The target was a ubiquitin-like domain-containing protein from Sclerotiniaceae.

Target sequence: MRSSSRGPETPTPASRESKPEPGTGNDIGANSDKPKTIPIKVVDQQGTEITFKIKRNKPLQKIIDAYCSHKEIRDQKMVRFTFDGDRVQTNDTADSLEMDEEGRIDVFFEQQGGGLDN

Starting nanobody, numbered sequentially along the chain: QVQLQESGGGLVQAGGSLRLSCAASGSISSINRMGWYRQAPGKQREFVAISINGVDMIAGSVKGRFTISRDNAKNTVYLQMNSLEPEDTAVYYCNVQHRRRTYWGQGTQVTVSA

This is the structural model for those sequences.
Amino acid sequence: MRSSSRGPETPTPASRESKPEPGTGNDIGANSDKPKTIPIKVVDQQGTEITFKIKRNKPLQKIIDAYCSHKEIRDQKMVRFTFDGDRVQTNDTADSLEMDEEGRIDVFFEQQGGGLDN
Amino acid sequence: QVQLQESGGGLVQAGGSLRLSCAASGSISSINRMGWYRQAPGKQREFVAISINGVDMIAGSVKGRFTISRDNAKNTVYLQMNSLEPEDTAVYYCNVQHRRRTYWGQGTQVTVSA
């Protein structure tokens, strides 16, 4: 049995826009809200993966530092980190490199044996 | 100089959850690195999850099931362990690096029964 009188109070479509308005004081949407966290896997030449979680607007250098510390790589000149074949630069972020929902960074070791201990 | 207090281990059925805690105390200014390792009988100790300088590192074997978090005001690190499997059975060790010295907890047993 169906009732078709004033049953569904269907609200107007929620076309609420949250984009910023020029000249608005404290509520400027151009300022970033909460940056999202992205998983980025770092893959070495042997296929070993470590997953990092980082905010999309933070420098990927933080991943490089954490990786090198974990692998006991004391001289970062001994390794190269690339995204899509290009070296990750000091101020690159997941956002600046336009990573999707997750990222992949490849790491290559430049030398073997010099000053590194297994 | 740094004392670690671990808690939260125990026996749980597969599919269950546990939350480990490790509080650091003593002569502490700031701690850059806190995390968890585990060692199953007859196996090498392996990294599980580490929180360092605002970045979380997570081992592939527990990705999507384990989450690390920390409370800097309490110098405490947590490991939330979900969807536990018998293969997760191990002694879990808290690990802290402070002023380039490494500290280990005494270990907490986690046993996951089928």

All structures and outcomes came from computer prediction, with nothing measured in the laboratory.

The first candidate put tyrosine in place of Ile58 in the binder's CDR2 loop. The isoleucine had formed a backbone hydrogen bond with target Thr51 and rested against target Lys53. Predicted binding was improved, and this became the baseline. Tyr58 kept both contacts, while binder Lys63 came near the similarly charged target Lys41. The ring may have offered a broader surface to the hydrocarbon stem of Lys53.

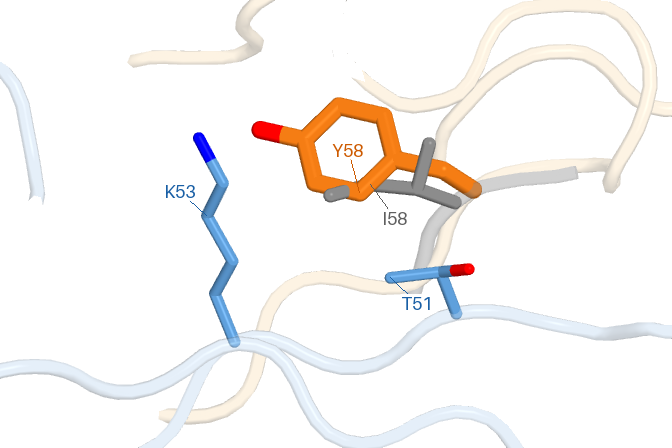
Tyrosine (orange) in place of Ile58 (gray), with the old binder overlaid on the new pose and target Thr51 and Lys53 in blue. Only one of the repeated predictions is pictured each time, with dashes for its possible hydrogen bonds; the text goes by what most predictions agree on, which may be fewer bonds.

Valine was next tried in place of the binder's Ile50, a CDR2 residue that only grazed target His70. The candidate ranked far lower, and no reliable complex was predicted. So faint a contact did not explain the size of the loss.

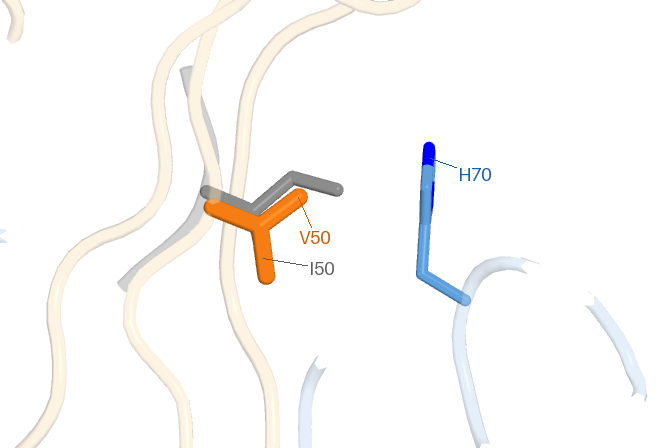
Valine in place of binder Ile50, with target His70.

Another candidate carried tryptophan in place of Met57, whose side chain extended from CDR2 to target Ile50, Phe52 and His70. Predicted binding was greatly reduced. The binder could not be placed with confidence, perhaps because the rigid indole did not fit where flexible methionine had.

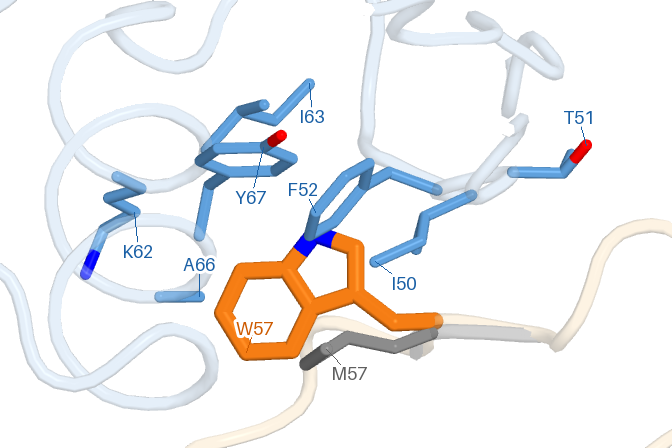
Tryptophan in place of Met57, overlaid on the earlier pose near target Ile50, Phe52 and Ala66.

Alanine went in place of Asp56, a CDR2 residue hydrogen-bonded to target Lys53 through their backbones. This ranked far below the baseline and gave no dependable pose. Alanine could have made the same backbone bond, so the acidic side chain probably contributed something of its own.

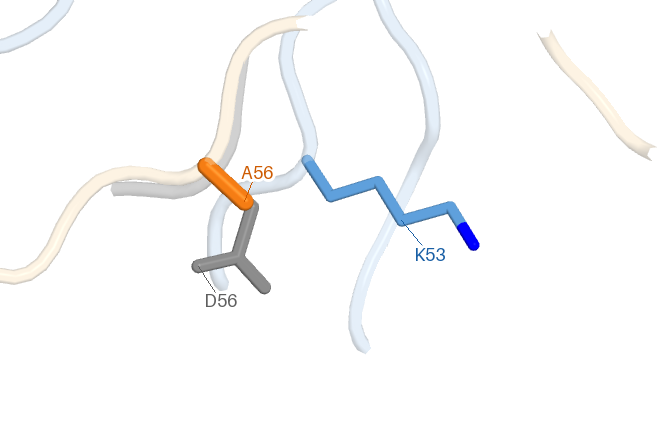
Alanine in place of Asp56, with target Lys53.

Two substitutions then came together: asparagine in place of Ser30 and valine in place of Met57. Ser30, in CDR1, had no consistent target contact, whereas Met57 lay against target Ile50, Phe52 and His70. Predicted binding fell sharply, leaving the pose uncertain. Valine's shorter reach was a plausible cause, although the two effects were not separated.

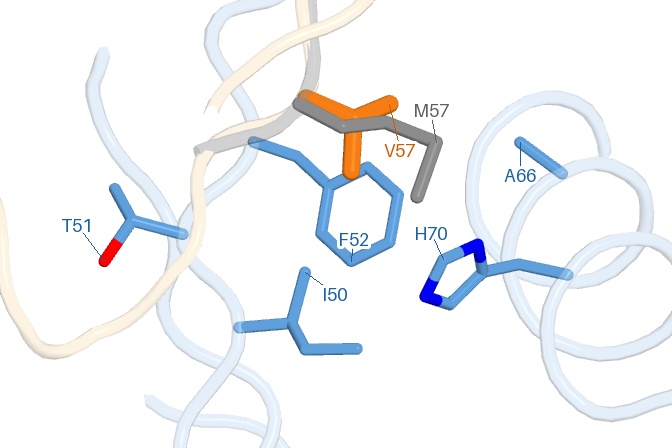
Valine in place of Met57, overlaid on the earlier pose near target Ile50, Phe52 and His70.

Threonine was introduced in place of Val55, which sat in CDR2 against target Phe52, Ile54 and Lys62. The candidate ranked much lower, with no convincing complex. Because the two side chains were nearly alike in shape, the result suggested that a hydroxyl was poorly tolerated on this largely nonpolar patch.

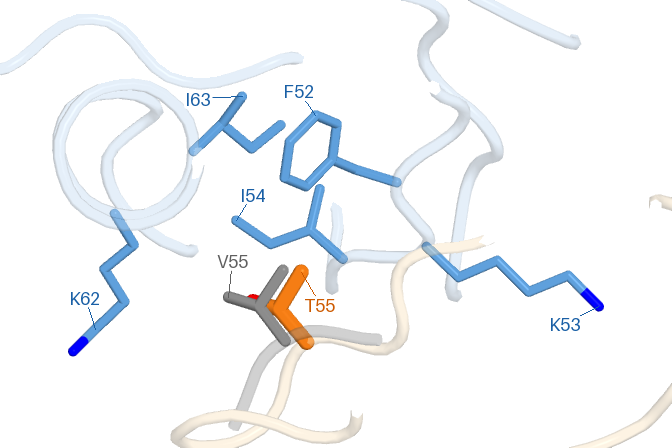
Threonine in place of Val55, with target Phe52, Ile54 and Lys62.

The next substitution was isoleucine in place of Asp56, the backbone partner of target Lys53. Predicted binding was strongly reduced, and no trustworthy pose emerged. A larger nonpolar residue had fared as poorly as alanine, pointing to a need for charge or polarity.

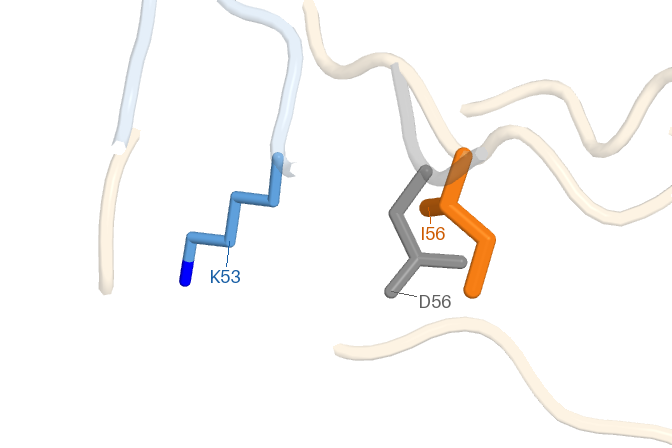
Isoleucine in place of Asp56, with target Lys53.

In CDR1, lysine went in place of Arg33, which had brushed target His70. This candidate ranked higher and became the baseline, now carrying Lys33 and Tyr58. The lysine made no persistent contact with the target, so the contacts left the gain unexplained.

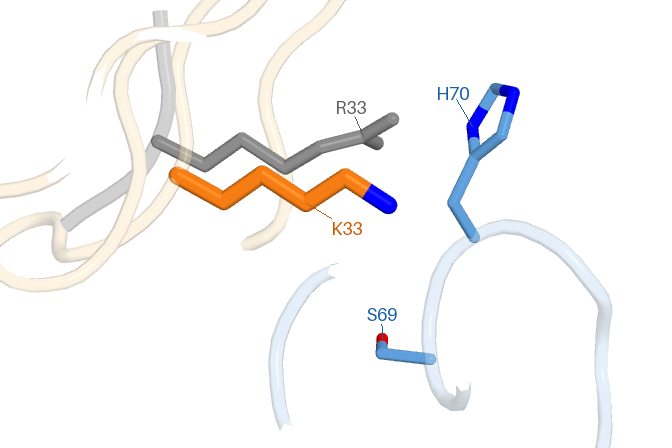
Lysine in place of Arg33, with target Ser69 and His70.

On this background, valine was tested again in place of binder Ile50, which still lightly touched target His70. Predicted binding was reduced, though less severely than before. Val50 had no lasting target contact. Isoleucine's extra carbon may have helped to fill space or support the loop.

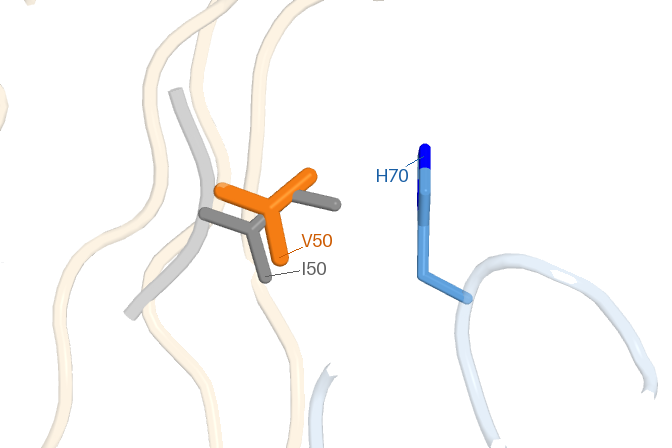
Valine in place of binder Ile50, shown with target His70.

Arginine was then put in place of Tyr58, which bonded to the backbone of target Thr51 and lay along target Lys53. The result ranked far lower. Arg58 kept the hydrogen bond but leaned on Thr51 instead of Lys53. Contacts were also lost between binder Met57 and target Ala66, and between binder Lys63 and Thr51. Repulsion from the positive Lys53 may have turned the arginine aside.

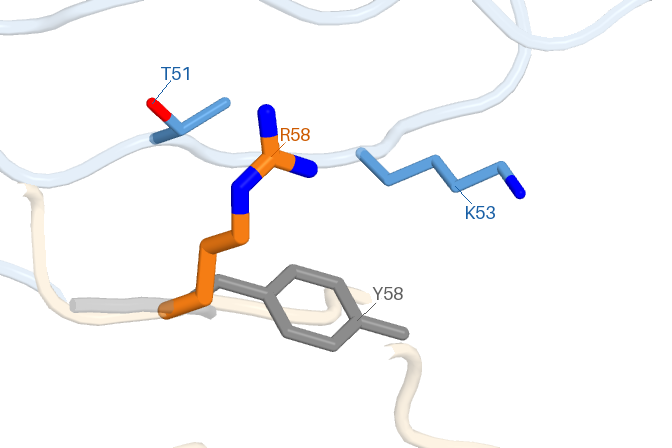
Arginine in place of Tyr58, with target Thr51 and Lys53.

One candidate combined arginine in place of Lys33 with arginine in place of Val55. The lysine had no regular target partner, while the valine touched target Phe52, Ile54 and Lys62. Predicted binding dropped steeply, and the binder's placement became uncertain. Since earlier baselines had accommodated Arg33, suspicion fell mainly on Arg55, a bulky cation facing nonpolar residues and a lysine, although it was not tested alone.

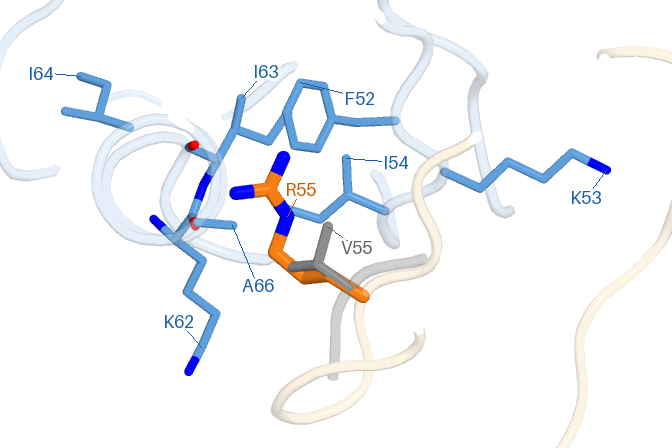
Arginine in place of Val55, overlaid on the earlier pose near target Phe52, Ile54 and Lys62.

Asparagine was also tried in place of Val55, against the same three target residues. It ranked far below the baseline and yielded no reliable pose. As with threonine, a polar group seemed a poor replacement for valine's hydrocarbon surface.

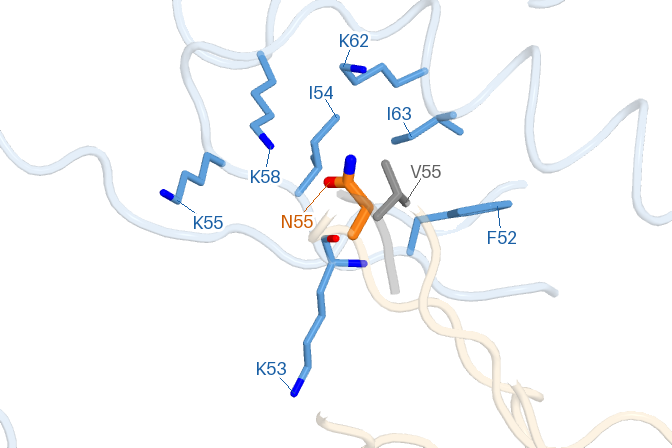
Asparagine in place of Val55, overlaid on the earlier pose near target Phe52, Ile54 and Lys62.

The following candidate had phenylalanine in place of both Asn53 and Tyr58 in CDR2. Asn53 had just reached target Lys62, and Tyr58 had engaged target Thr51 and Lys53. Predicted binding was improved, and both substitutions entered the baseline.

Binder Phe53 now lay against Asp65 and Ala66 on the target helix, while Phe58 preserved the tyrosine's contacts. Binder Ile52 also gained contact with Ala66, and binder Val55 lost its contact with target Phe52. Fuller coverage of the helix was a likely reason for the gain, but neither substitution could be credited alone.

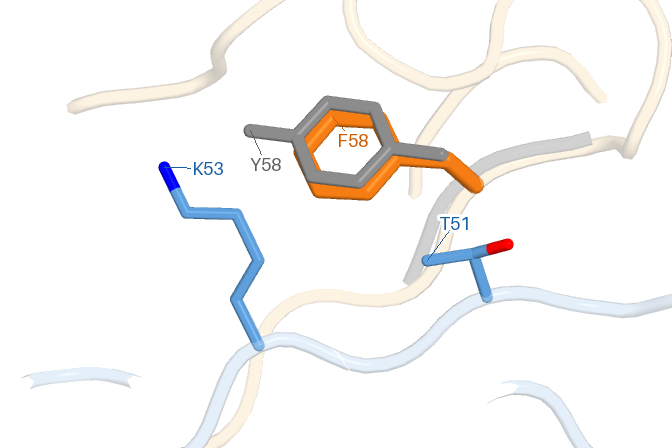
Phenylalanine in place of Tyr58, with target Thr51 and Lys53.

Leucine then went in place of both Phe53, which covered target Asp65 and Ala66, and Ala59, a CDR2 residue that skimmed target Glu49. The pair ranked much lower. Leu53 held only the Asp65 contact, and Leu59 found no steady partner. Poorer coverage of the helix may have mattered, though the added bulk at position 59 could also have contributed.

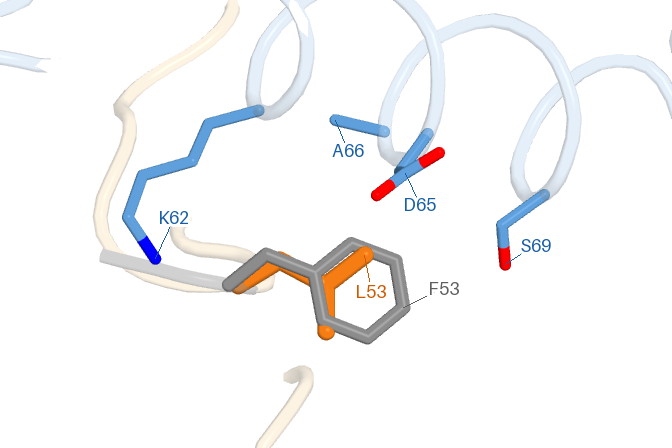
Leucine in place of Phe53, with target Lys62, Asp65, Ala66 and Ser69.

Asparagine in place of Met57 was paired with tryptophan in place of Phe58. The methionine had contacted target Ile50, Phe52 and His70, and the phenylalanine target Thr51 and Lys53. Predicted binding was greatly reduced, with no credible complex. A short polar residue probably suited the methionine's site badly, but tryptophan's share of the loss remained unknown.

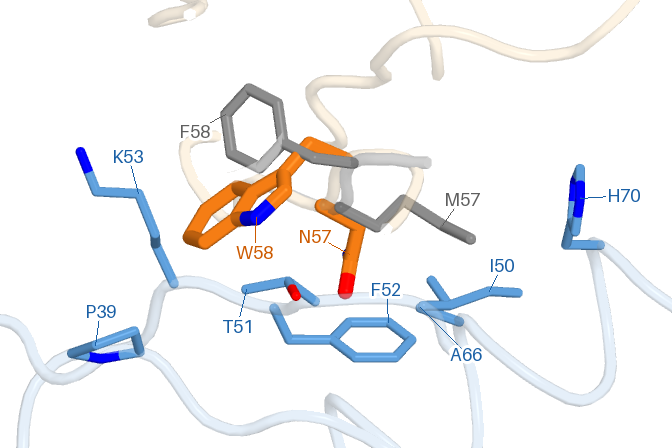
Asparagine in place of Met57 and tryptophan in place of Phe58, overlaid on the earlier pose near target Ile50, Thr51, Phe52, Lys53 and His70.

Arginine was examined in place of Phe53, the ring against target Asp65 and Ala66. The candidate ranked lower. Arg53 only glanced off target Lys62, and binder Ile52 lost its contact with Ala66. No salt bridge to Asp65 appeared, suggesting that this surface was better served by a flat ring than by an opposite charge.

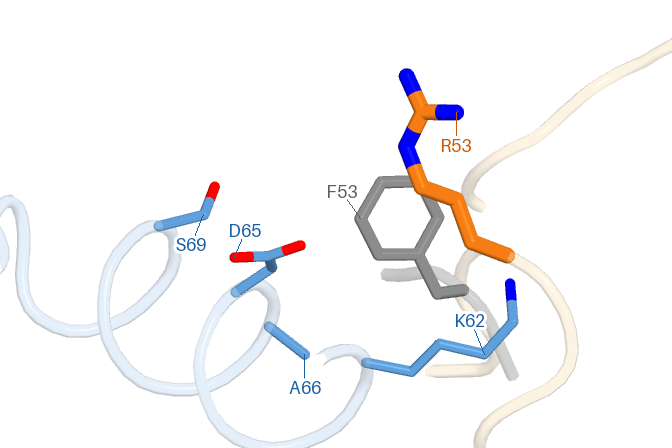
Arginine in place of Phe53, with target Lys62, Asp65, Ala66 and Ser69.

Glutamate was put in place of Asp56, whose main chain bonded to that of target Lys53. Predicted binding was essentially unchanged, and the baseline kept aspartate. Glu56 made the same hydrogen bond. Set beside alanine and isoleucine, this suggested that the carboxylate mattered more than side-chain length, perhaps through general attraction to nearby target lysines.

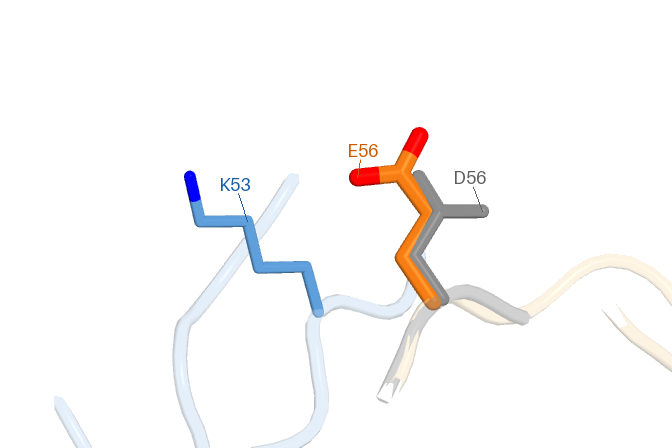
Glutamate in place of Asp56, with target Lys53.

Asparagine was tried in place of Phe58, which bonded to the backbone of target Thr51 and pressed against target Lys53. Predicted binding was reduced. The hydrogen bond survived, but the Lys53 contact disappeared, as did that between binder Lys63 and Thr51. Asparagine was probably too small and polar to stand in for the ring.

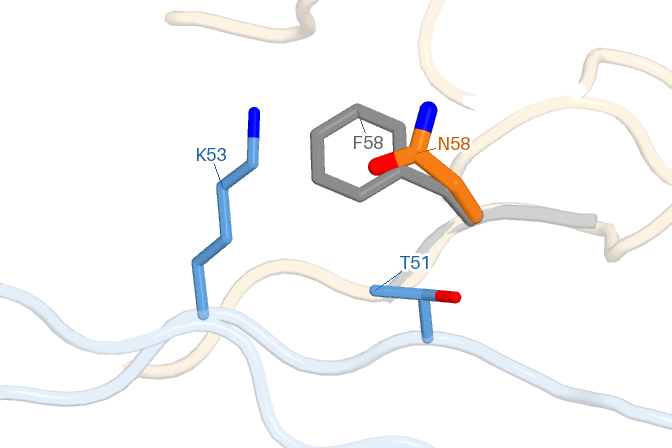
Asparagine in place of Phe58, with target Thr51 and Lys53.

The best design overall carried lysine in place of Arg33 and phenylalanine in place of both Asn53 and Ile58. It ranked far higher than the starting nanobody, and its interface was predicted with confidence.

Final sequence: QVQLQESGGGLVQAGGSLRLSCAASGSISSINKMGWYRQAPGKQREFVAISIFGVDMFAGSVKGRFTISRDNAKNTVYLQMNSLEPEDTAVYYCNVQHRRRTYWGQGTQVTVSA

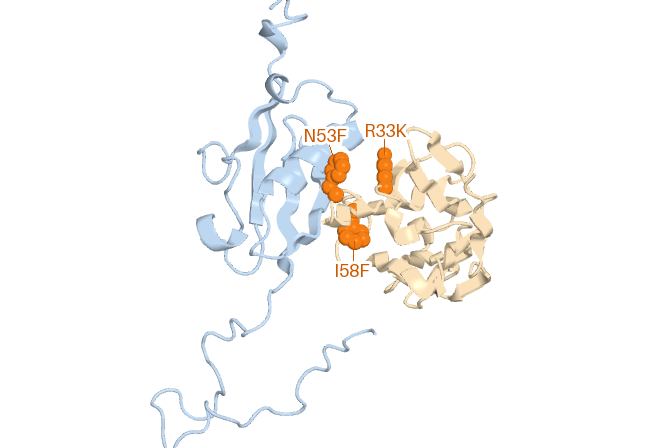
The whole final complex, with the target pale blue, the binder pale orange and the side chains that differ from the start as orange spheres.

The predictions favored a binder whose CDR2 paired with a target strand while covering the neighboring helix. Binder Asp56, Phe58 and framework Gly60 made backbone hydrogen bonds to target Lys53, Thr51 and Glu49, respectively. Along this edge, the preferred side chains were acidic at position 56 and aromatic, phenylalanine or tyrosine, at 58.

The remaining packing called mostly for nonpolar residues of suitable size. Compact Val55 met target Ile54, and flexible Met57 reached target Ile50, Phe52 and His70, with framework Phe47 alongside. Binder Ile52 and the ring of Phe53 covered the helix around target Ala66. At the margin, isoleucine was favored over valine at binder position 50, and lysine over arginine at 33.

The predictions argued against polar residues at binder position 55, nonpolar ones at 56, tryptophan at 57, arginine at 53 or 58, and asparagine at 58. Shorter residues at 57 and leucine at 53 or 59 also looked unfavorable, though only on the evidence of paired substitutions.